Replacements in a nanobody directed at a Lacticaseibacillus epimerase

The target is a nucleoside-diphosphate-sugar epimerase from Lacticaseibacillus.

Target sequence: MKILVIGASGRVGQDLVQDLQAQGDYVVAASRHPQNLGDESLIIDLHAEVPALTTKLRGFDAVYFTAGSRGKDTIGTDLDGAIKTMQAAEAAGVHRYIMLSAAFALDRSKWNAPGIQSIKDYYIAKHYADVYLTQNTKLAYTILQPGTLVEAAATGTTTFAPEAGKNAIADVADVLAKLAHAGNTVGKVIIMHDGKTPIADAVAQV

Starting nanobody, numbered sequentially along the chain: QVQLVESGGGLVQAEGSLRLSCLVSGDIFAEAVLGWYRQAPGKQREFVARITKDGNTLYADSVRGRFTISKDNSKKTLYLQMGSLQPEDTAVYYCRLITKNSYWGQGTQVTVSS

Here is the predicted structure of the unmutated complex.
Amino acid sequence: MKILVIGASGRVGQDLVQDLQAQGDYVVAASRHPQNLGDESLIIDLHAEVPALTTKLRGFDAVYFTAGSRGKDTIGTDLDGAIKTMQAAEAAGVHRYIMLSAAFALDRSKWNAPGIQSIKDYYIAKHYADVYLTQNTKLAYTILQPGTLVEAAATGTTTFAPEAGKNAIADVADVLAKLAHAGNTVGKVIIMHDGKTPIADAVAQV
Amino acid sequence: QVQLVESGGGLVQAEGSLRLSCLVSGDIFAEAVLGWYRQAPGKQREFVARITKDGNTLYADSVRGRFTISKDNSKKTLYLQMGSLQPEDTAVYYCRLITKNSYWGQGTQVTVSS
């Protein structure tokens, strides 16, 4: 597949680009600045208007959105940037759209947890990006909602369940990379955390 | 601990042929996606060709029909057969081994004279 990764320079994005290439996909790594990532680099500004983003998104089989601002531009990048790329994907004729979100972004009853309260603006942004994707687009989407991201060694394992937990960044990227080729995940929202199920098996059982 | 060593570059006339080789040390060769990339002076690195562990190939449009990627798992060697060479093919050619980590060779110069 020819795949665009938006947010390719981030921690998850870098691992995702390499995992997709290892599966044999042709990967265009998109970011604000030229990168030596993927098979090809593409400069994307998430503050651009939808027509300009549409031009950048033409010709891809799938688009990943893994961009995040780490709290520095939550509205412009994490919320509006996500939604504009969904709109641009539809306008460009790209049907497969895979979103990196956060555990319980679509379930406000879980937001009292101190970890979520400490980053509530991020959760608000991801909530409405997830709502827009599921309710206001015709994209063949998958939303991955991992728990806390940690700098730990890859385990190769996971659990898909609506429970709190943590994830090694490399395991999140591993799951994401498999989603593009997993037709059973179209139209699904997946909450993941650390666990004992091999990632390939977990993805296959969705 | 993984090392990639390219060879077979050189000077060739237009319409000529070259065969590049990439010897890979380490046990991960057979399971990896393997590729060739090139970088002309003043340009960004560009994709040339790729082969998966199952033997599926992909080529850049600029080389399709002229270049053939192949591998020999027993010799841990990746090949690029380049035919109908043109001056635009002049570049440093890099082999790449792709797993969860990415490994690059040092590069070999290919120069196509008109």

All structures and binding changes described here are a computational model's predictions, not experimental observations.

1. R50Y + K100N is predicted to be severely damaging relative to the starting design, which remains the current lead. In the binder's CDR2, R50 forms a salt bridge with target D39 and a hydrogen bond to the backbone of target D25. In CDR3, K100 pairs with target D19 and D174. The candidate gives up both positive charges and has no reliable pose. Lost charge pairing is a plausible cause, but this comparison cannot divide the blame.

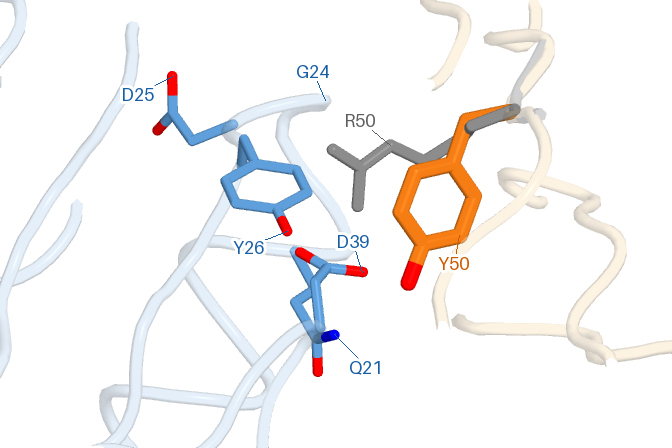
R50Y is overlaid on the earlier pose near target D25 and D39, with the old side chain gray, the new one orange and target residues blue. In every panel, a dashed line is a polar contact in that particular model; the description keeps to bonds found in a majority of the models.

2. K100E + N101D is computed to be strongly unfavorable. Binder K100 loses the charge that pairs with target D19 and D174, and N101, which only grazes target Q18, also becomes acidic. The model cannot place the binder with confidence, possibly because two new carboxylates are repelled by this acidic patch.

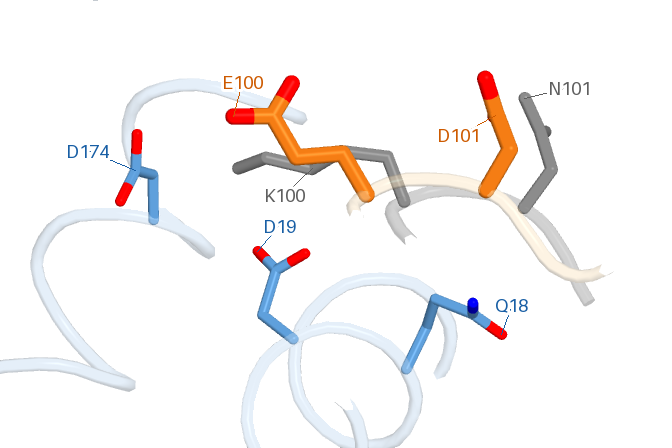
K100E + N101D is shown with target Q18, D19 and D174.

3. V33Q is predicted to be tolerated, scoring about level with the current lead, and is not adopted. In CDR1, V33 packs against A22 in a target helix. Glutamine instead hydrogen-bonds to the backbone of target Q21. The exchange appears even, perhaps because a polar group must give up bonds to water to make a new one.

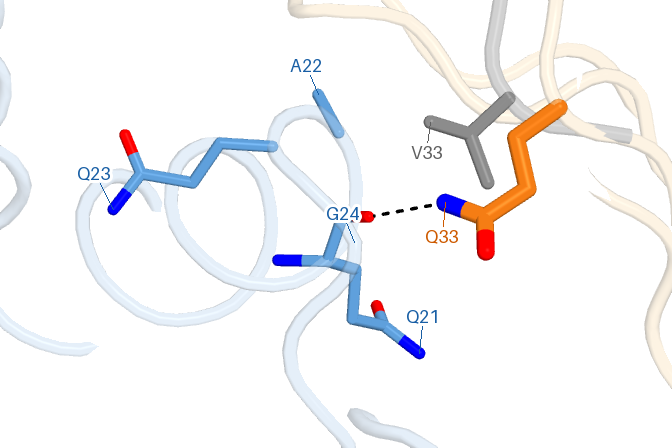
V33Q is shown beside target Q21, A22, Q23 and G24.

4. R96N + N101L + S102V is inferior to the current lead by the score. Of these CDR3 residues, R96 hydrogen-bonds to target Q21, while N101 and S102 lie at the fringe of target Q18. No dependable pose emerges. Asparagine may be too short to reach as arginine does, and the two hydrophobic side chains offer a glutamine no hydrogen-bonding partner, but these effects are not separated.

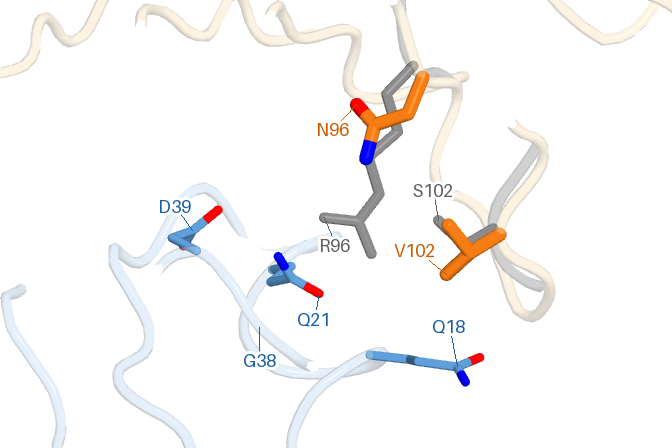
R96N and S102V are shown with target Q18, Q21 and D39.

5. R50Y alone is computed to be highly unfavorable. The binder again lacks a credible pose, so this replacement is enough to produce a loss like that of the first candidate, and the effect of K100N stays unknown. Arginine is flexible, charged and able to donate several hydrogen bonds. A rigid, neutral ring probably cannot serve target D39 and the D25 backbone in the same way.

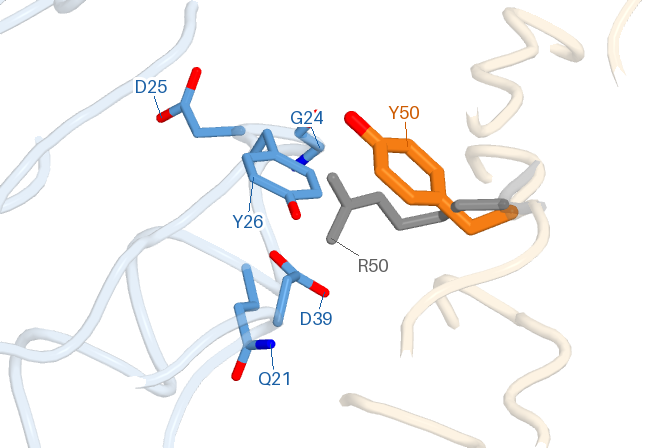
R50Y is superimposed on the earlier pose beside target G24, D25, Y26 and D39.

6. With S102H, the prediction is a damaging change. Binder S102 makes only glancing contact with target Q18, yet histidine leaves the pose uncertain. So light a contact does not explain the loss, although there may be too little room for a ring.

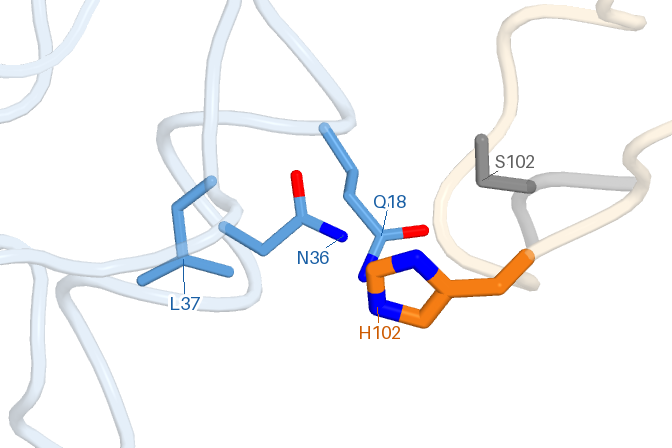
S102H is laid onto the earlier pose near target Q18, N36 and L37.

7. I28L + L34V + N101R is superior by the score and becomes the current lead. The two CDR1 positions have no stable target contact before or after. Position 101 goes from brushing target Q18 to making a backbone hydrogen bond with it, and binder S102 now bonds to Q18 too. Framework F47 gains packing against target D39. Binder R50 packs against target G24 but loses its links to D25 and D39, so that salt bridge is not indispensable. Better seating of CDR3 may underlie the gain, though no single replacement can be credited.

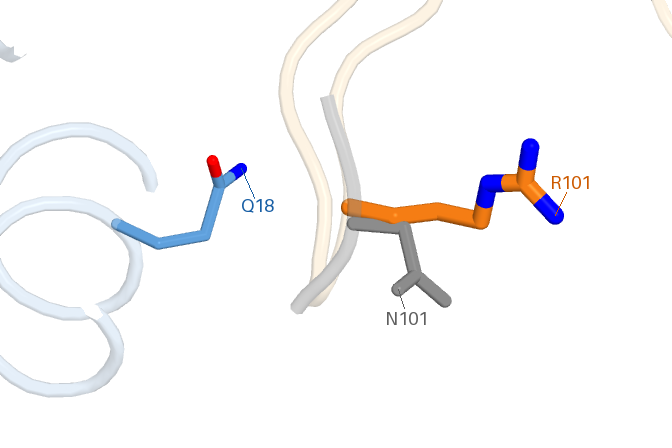
N101R is shown next to target Q18.

8. R96K + T99F is far inferior to the current lead by the score. Binder R96 had bonded to target Q21, and T99 had made a backbone hydrogen bond with target Q18. The candidate has no trustworthy pose. Lysine keeps the charge but lacks arginine's broad array of donors, while phenylalanine may crowd the loop. Either could be responsible.

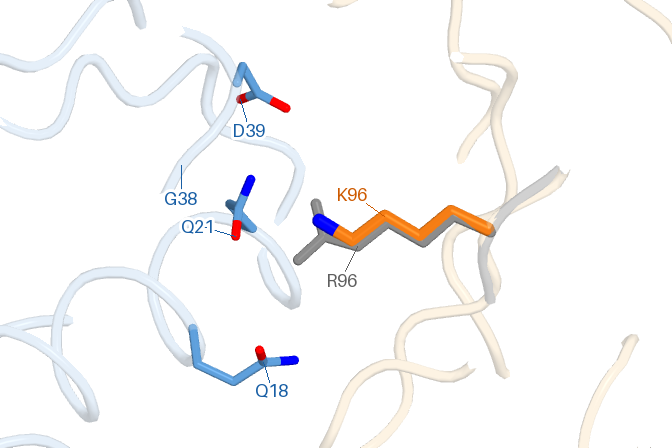
R96K is overlaid on the earlier pose with target Q18, Q21 and D39.

9. I98Y + T99V is predicted to be very damaging. Binder I98 packs against target Q21 and A22, and T99 bonds through the backbone to target Q18. With both replaced, the model finds no convincing arrangement. Tyrosine may be too large to lie against the helix, and valine removes threonine's hydroxyl while keeping its branched shape.

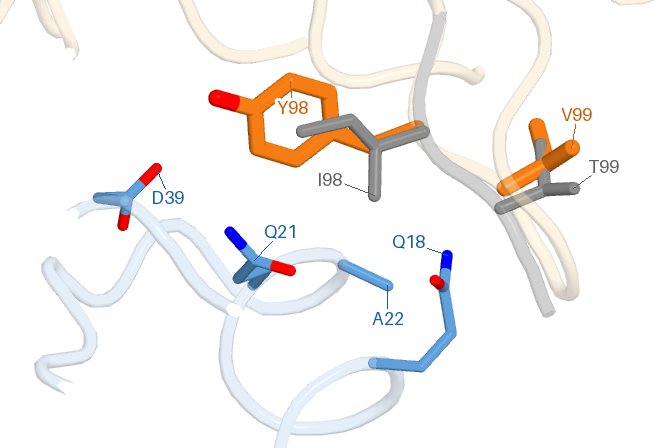
I98Y + T99V is placed on the earlier pose beside target Q18, Q21 and A22.

10. For S102A, the computed effect is unfavorable. Removing the hydroxyl costs the hydrogen bond to target Q18, and alanine merely skims target N36 as the pose shifts. Binder R96 loses its bond to target Q21. R50 leaves target G24, packs against Q21 and recovers its links to D25 and D39, but this does not compensate. The serine seems to help hold CDR3 in position.

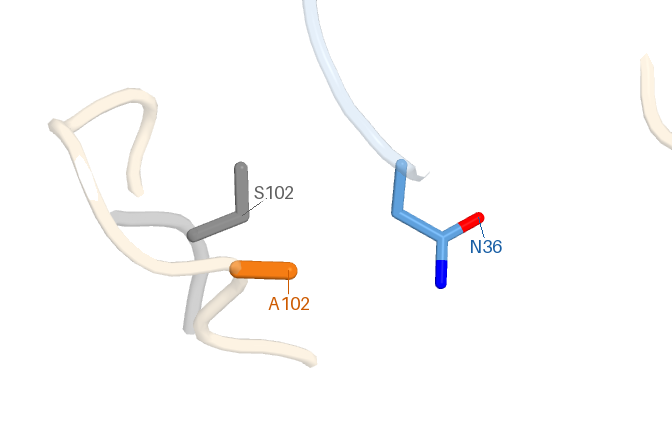
S102A is shown near target N36, with the old binder laid onto the new pose.

11. A30S + V33A is predicted to be advantageous, making this candidate the current lead. Binder position 30 stays out of steady contact. V33 had packed against target A22 and G24, whereas alanine touches only A22. Binder R50 also leaves G24, packing against target Q21 and restoring the D25 backbone bond and D39 salt bridge, while I98 loses its packing on Q21. A smaller residue at 33 may let R50 settle differently, but A30S could also contribute.

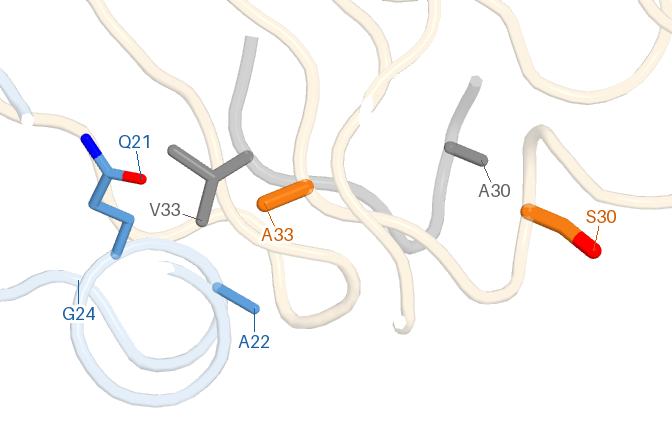
A30S + V33A is shown with target Q21, A22 and G24.

12. E31T is inferior by the score. Neither side chain at this CDR1 position makes lasting contact with the target, and binder I98 even regains packing against target Q21. The contacts do not account for the decline.

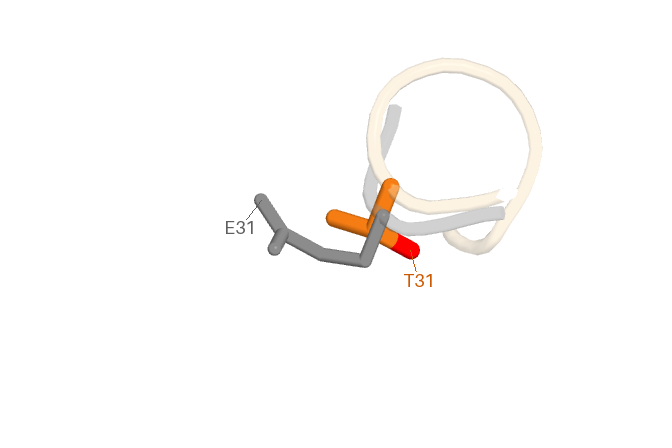
E31T is shown with no target residue near enough to draw.

13. A33V + K100N + S102N is computed to be markedly unfavorable. In the current lead, A33 rests on target A22, K100 pairs with target D19, and both K100 and S102 hydrogen-bond to target Q18. The candidate restores bulk at 33, removes a charge and lengthens the side chain at 102. No reliable pose remains, and any of the three could contribute.

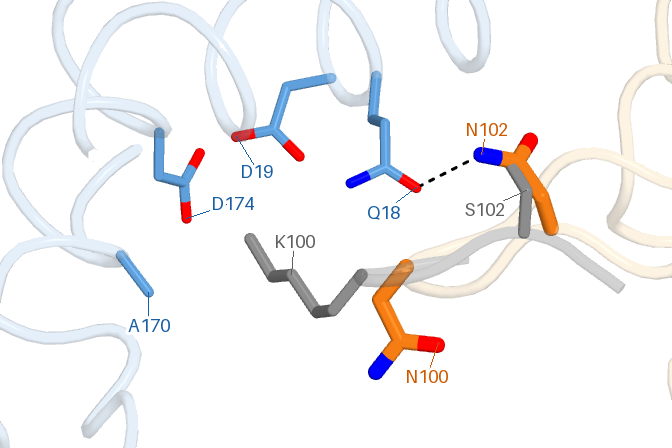
K100N and S102N are shown with target Q18, D19 and D174.

14. On its own, S102N is predicted to be damaging, though less so than the preceding combination. Serine bonds to target Q18 through both backbone and side chain, while asparagine keeps no steady contact. Binder I98 gains packing against target Q21 without rescuing the candidate. Together with the histidine and alanine results, this suggests that position 102 needs both small size and a hydroxyl.

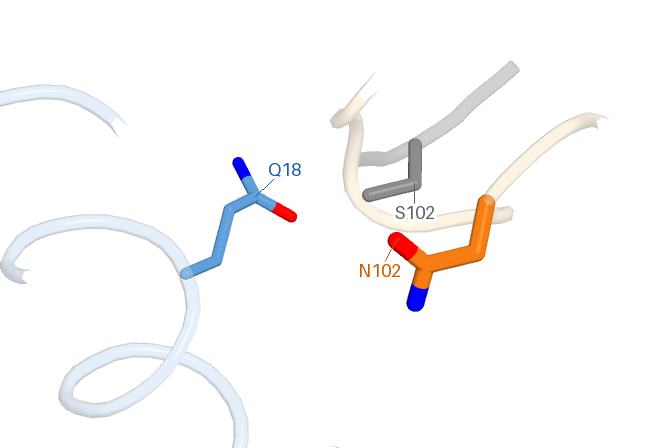
S102N is shown beside target Q18.

15. T99S is computed to be favorable and is carried into the current lead. Binder T99 by now only brushes target Q18, and serine has no persistent contact at all. No new interaction explains the gain. Removing threonine's branching methyl may ease the shape of CDR3, which would fit the poor results of the combinations containing phenylalanine or valine here.

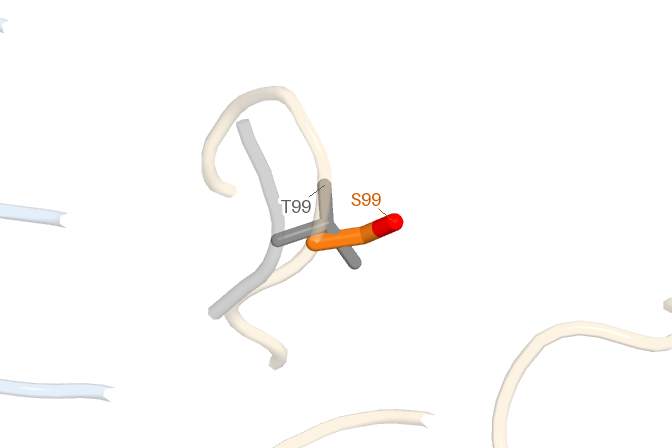
T99S is shown with no target residue within drawing range.

16. By the score, L58R + R101K is inferior. In CDR2, L58 packs against Y26 on a target strand. Arginine keeps that packing and adds a hydrogen bond to the backbone of target G24, while position 101 barely reaches target Q18 with either side chain. The contacts do not explain the loss. Partly burying a charge at 58 may cost more than the bond returns, but R101K could equally be the cause.

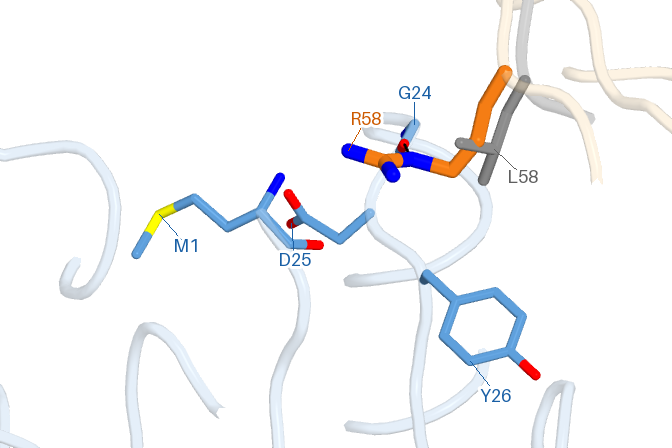
L58R is shown with target G24, D25 and Y26.

17. R96H + I98Y + S102N is predicted to be heavily damaging. It alters three binder contacts with one target helix: R96's bond to Q21, I98's packing against Q18, and S102's bonds to Q18. The pose cannot be confidently resolved. S102N was unfavorable alone in an earlier lead, and the larger loss here suggests that one or both new rings add to the harm.

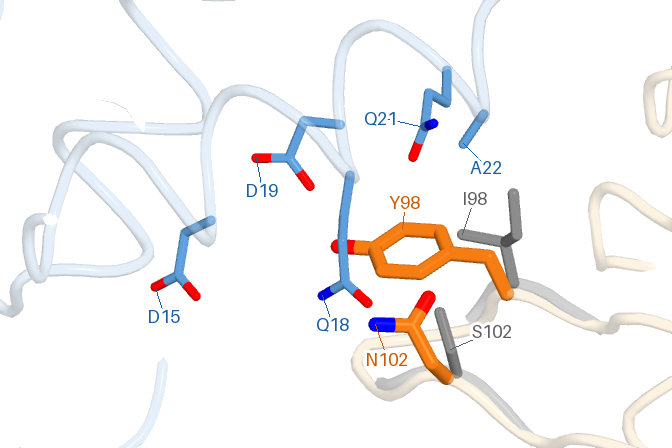
I98Y and S102N are overlaid on the earlier pose near target Q18, Q21 and A22.

The best design overall is candidate 15, which carries I28L + A30S + V33A + L34V + T99S + N101R. It is predicted to be far superior to the start, with moderate confidence in its modelled interface.

Final sequence: QVQLVESGGGLVQAEGSLRLSCLVSGDLFSEAAVGWYRQAPGKQREFVARITKDGNTLYADSVRGRFTISKDNSKKTLYLQMGSLQPEDTAVYYCRLISKRSYWGQGTQVTVSS

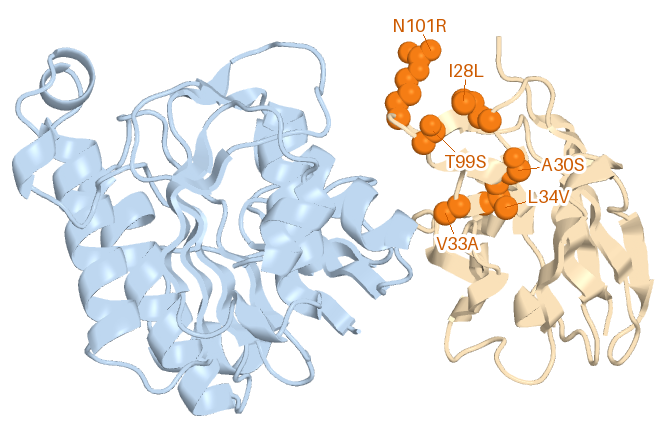
The final complex is shown with the target pale blue, the binder pale orange and the side chains that differ from the start as orange spheres.

The predictions favor a binder that meets the target helix with polar groups of suitable reach and modest nonpolar side chains. Binder S102 bonds to target Q18, I98 packs against that same residue, R96 bonds to target Q21, and A33 rests on target A22. Serine at 102 is especially well supported, while position 33 also accepts valine or glutamine.

Beside the helix, the predictions favor arginine at binder position 50, which pairs with target D39 and bonds to the backbone of Q21 and D25. Binder Y37 also bonds to D39, F47 packs against D39 and Y26, and L58 provides further nonpolar cover for target Y26. Lysine at binder position 100 is prudent to keep, although it was never replaced alone and its salt bridges are not among the final contacts.

The computed results argue against tyrosine at binder position 50, threonine at 31, and alanine, asparagine or histidine at 102. Evidence from combinations also discourages acidic residues at 100 and 101, rings at 98 and 99, and replacing R96. Serine is preferred to threonine at 99 despite making no steady contact, so residues that do not touch the target deserve attention too.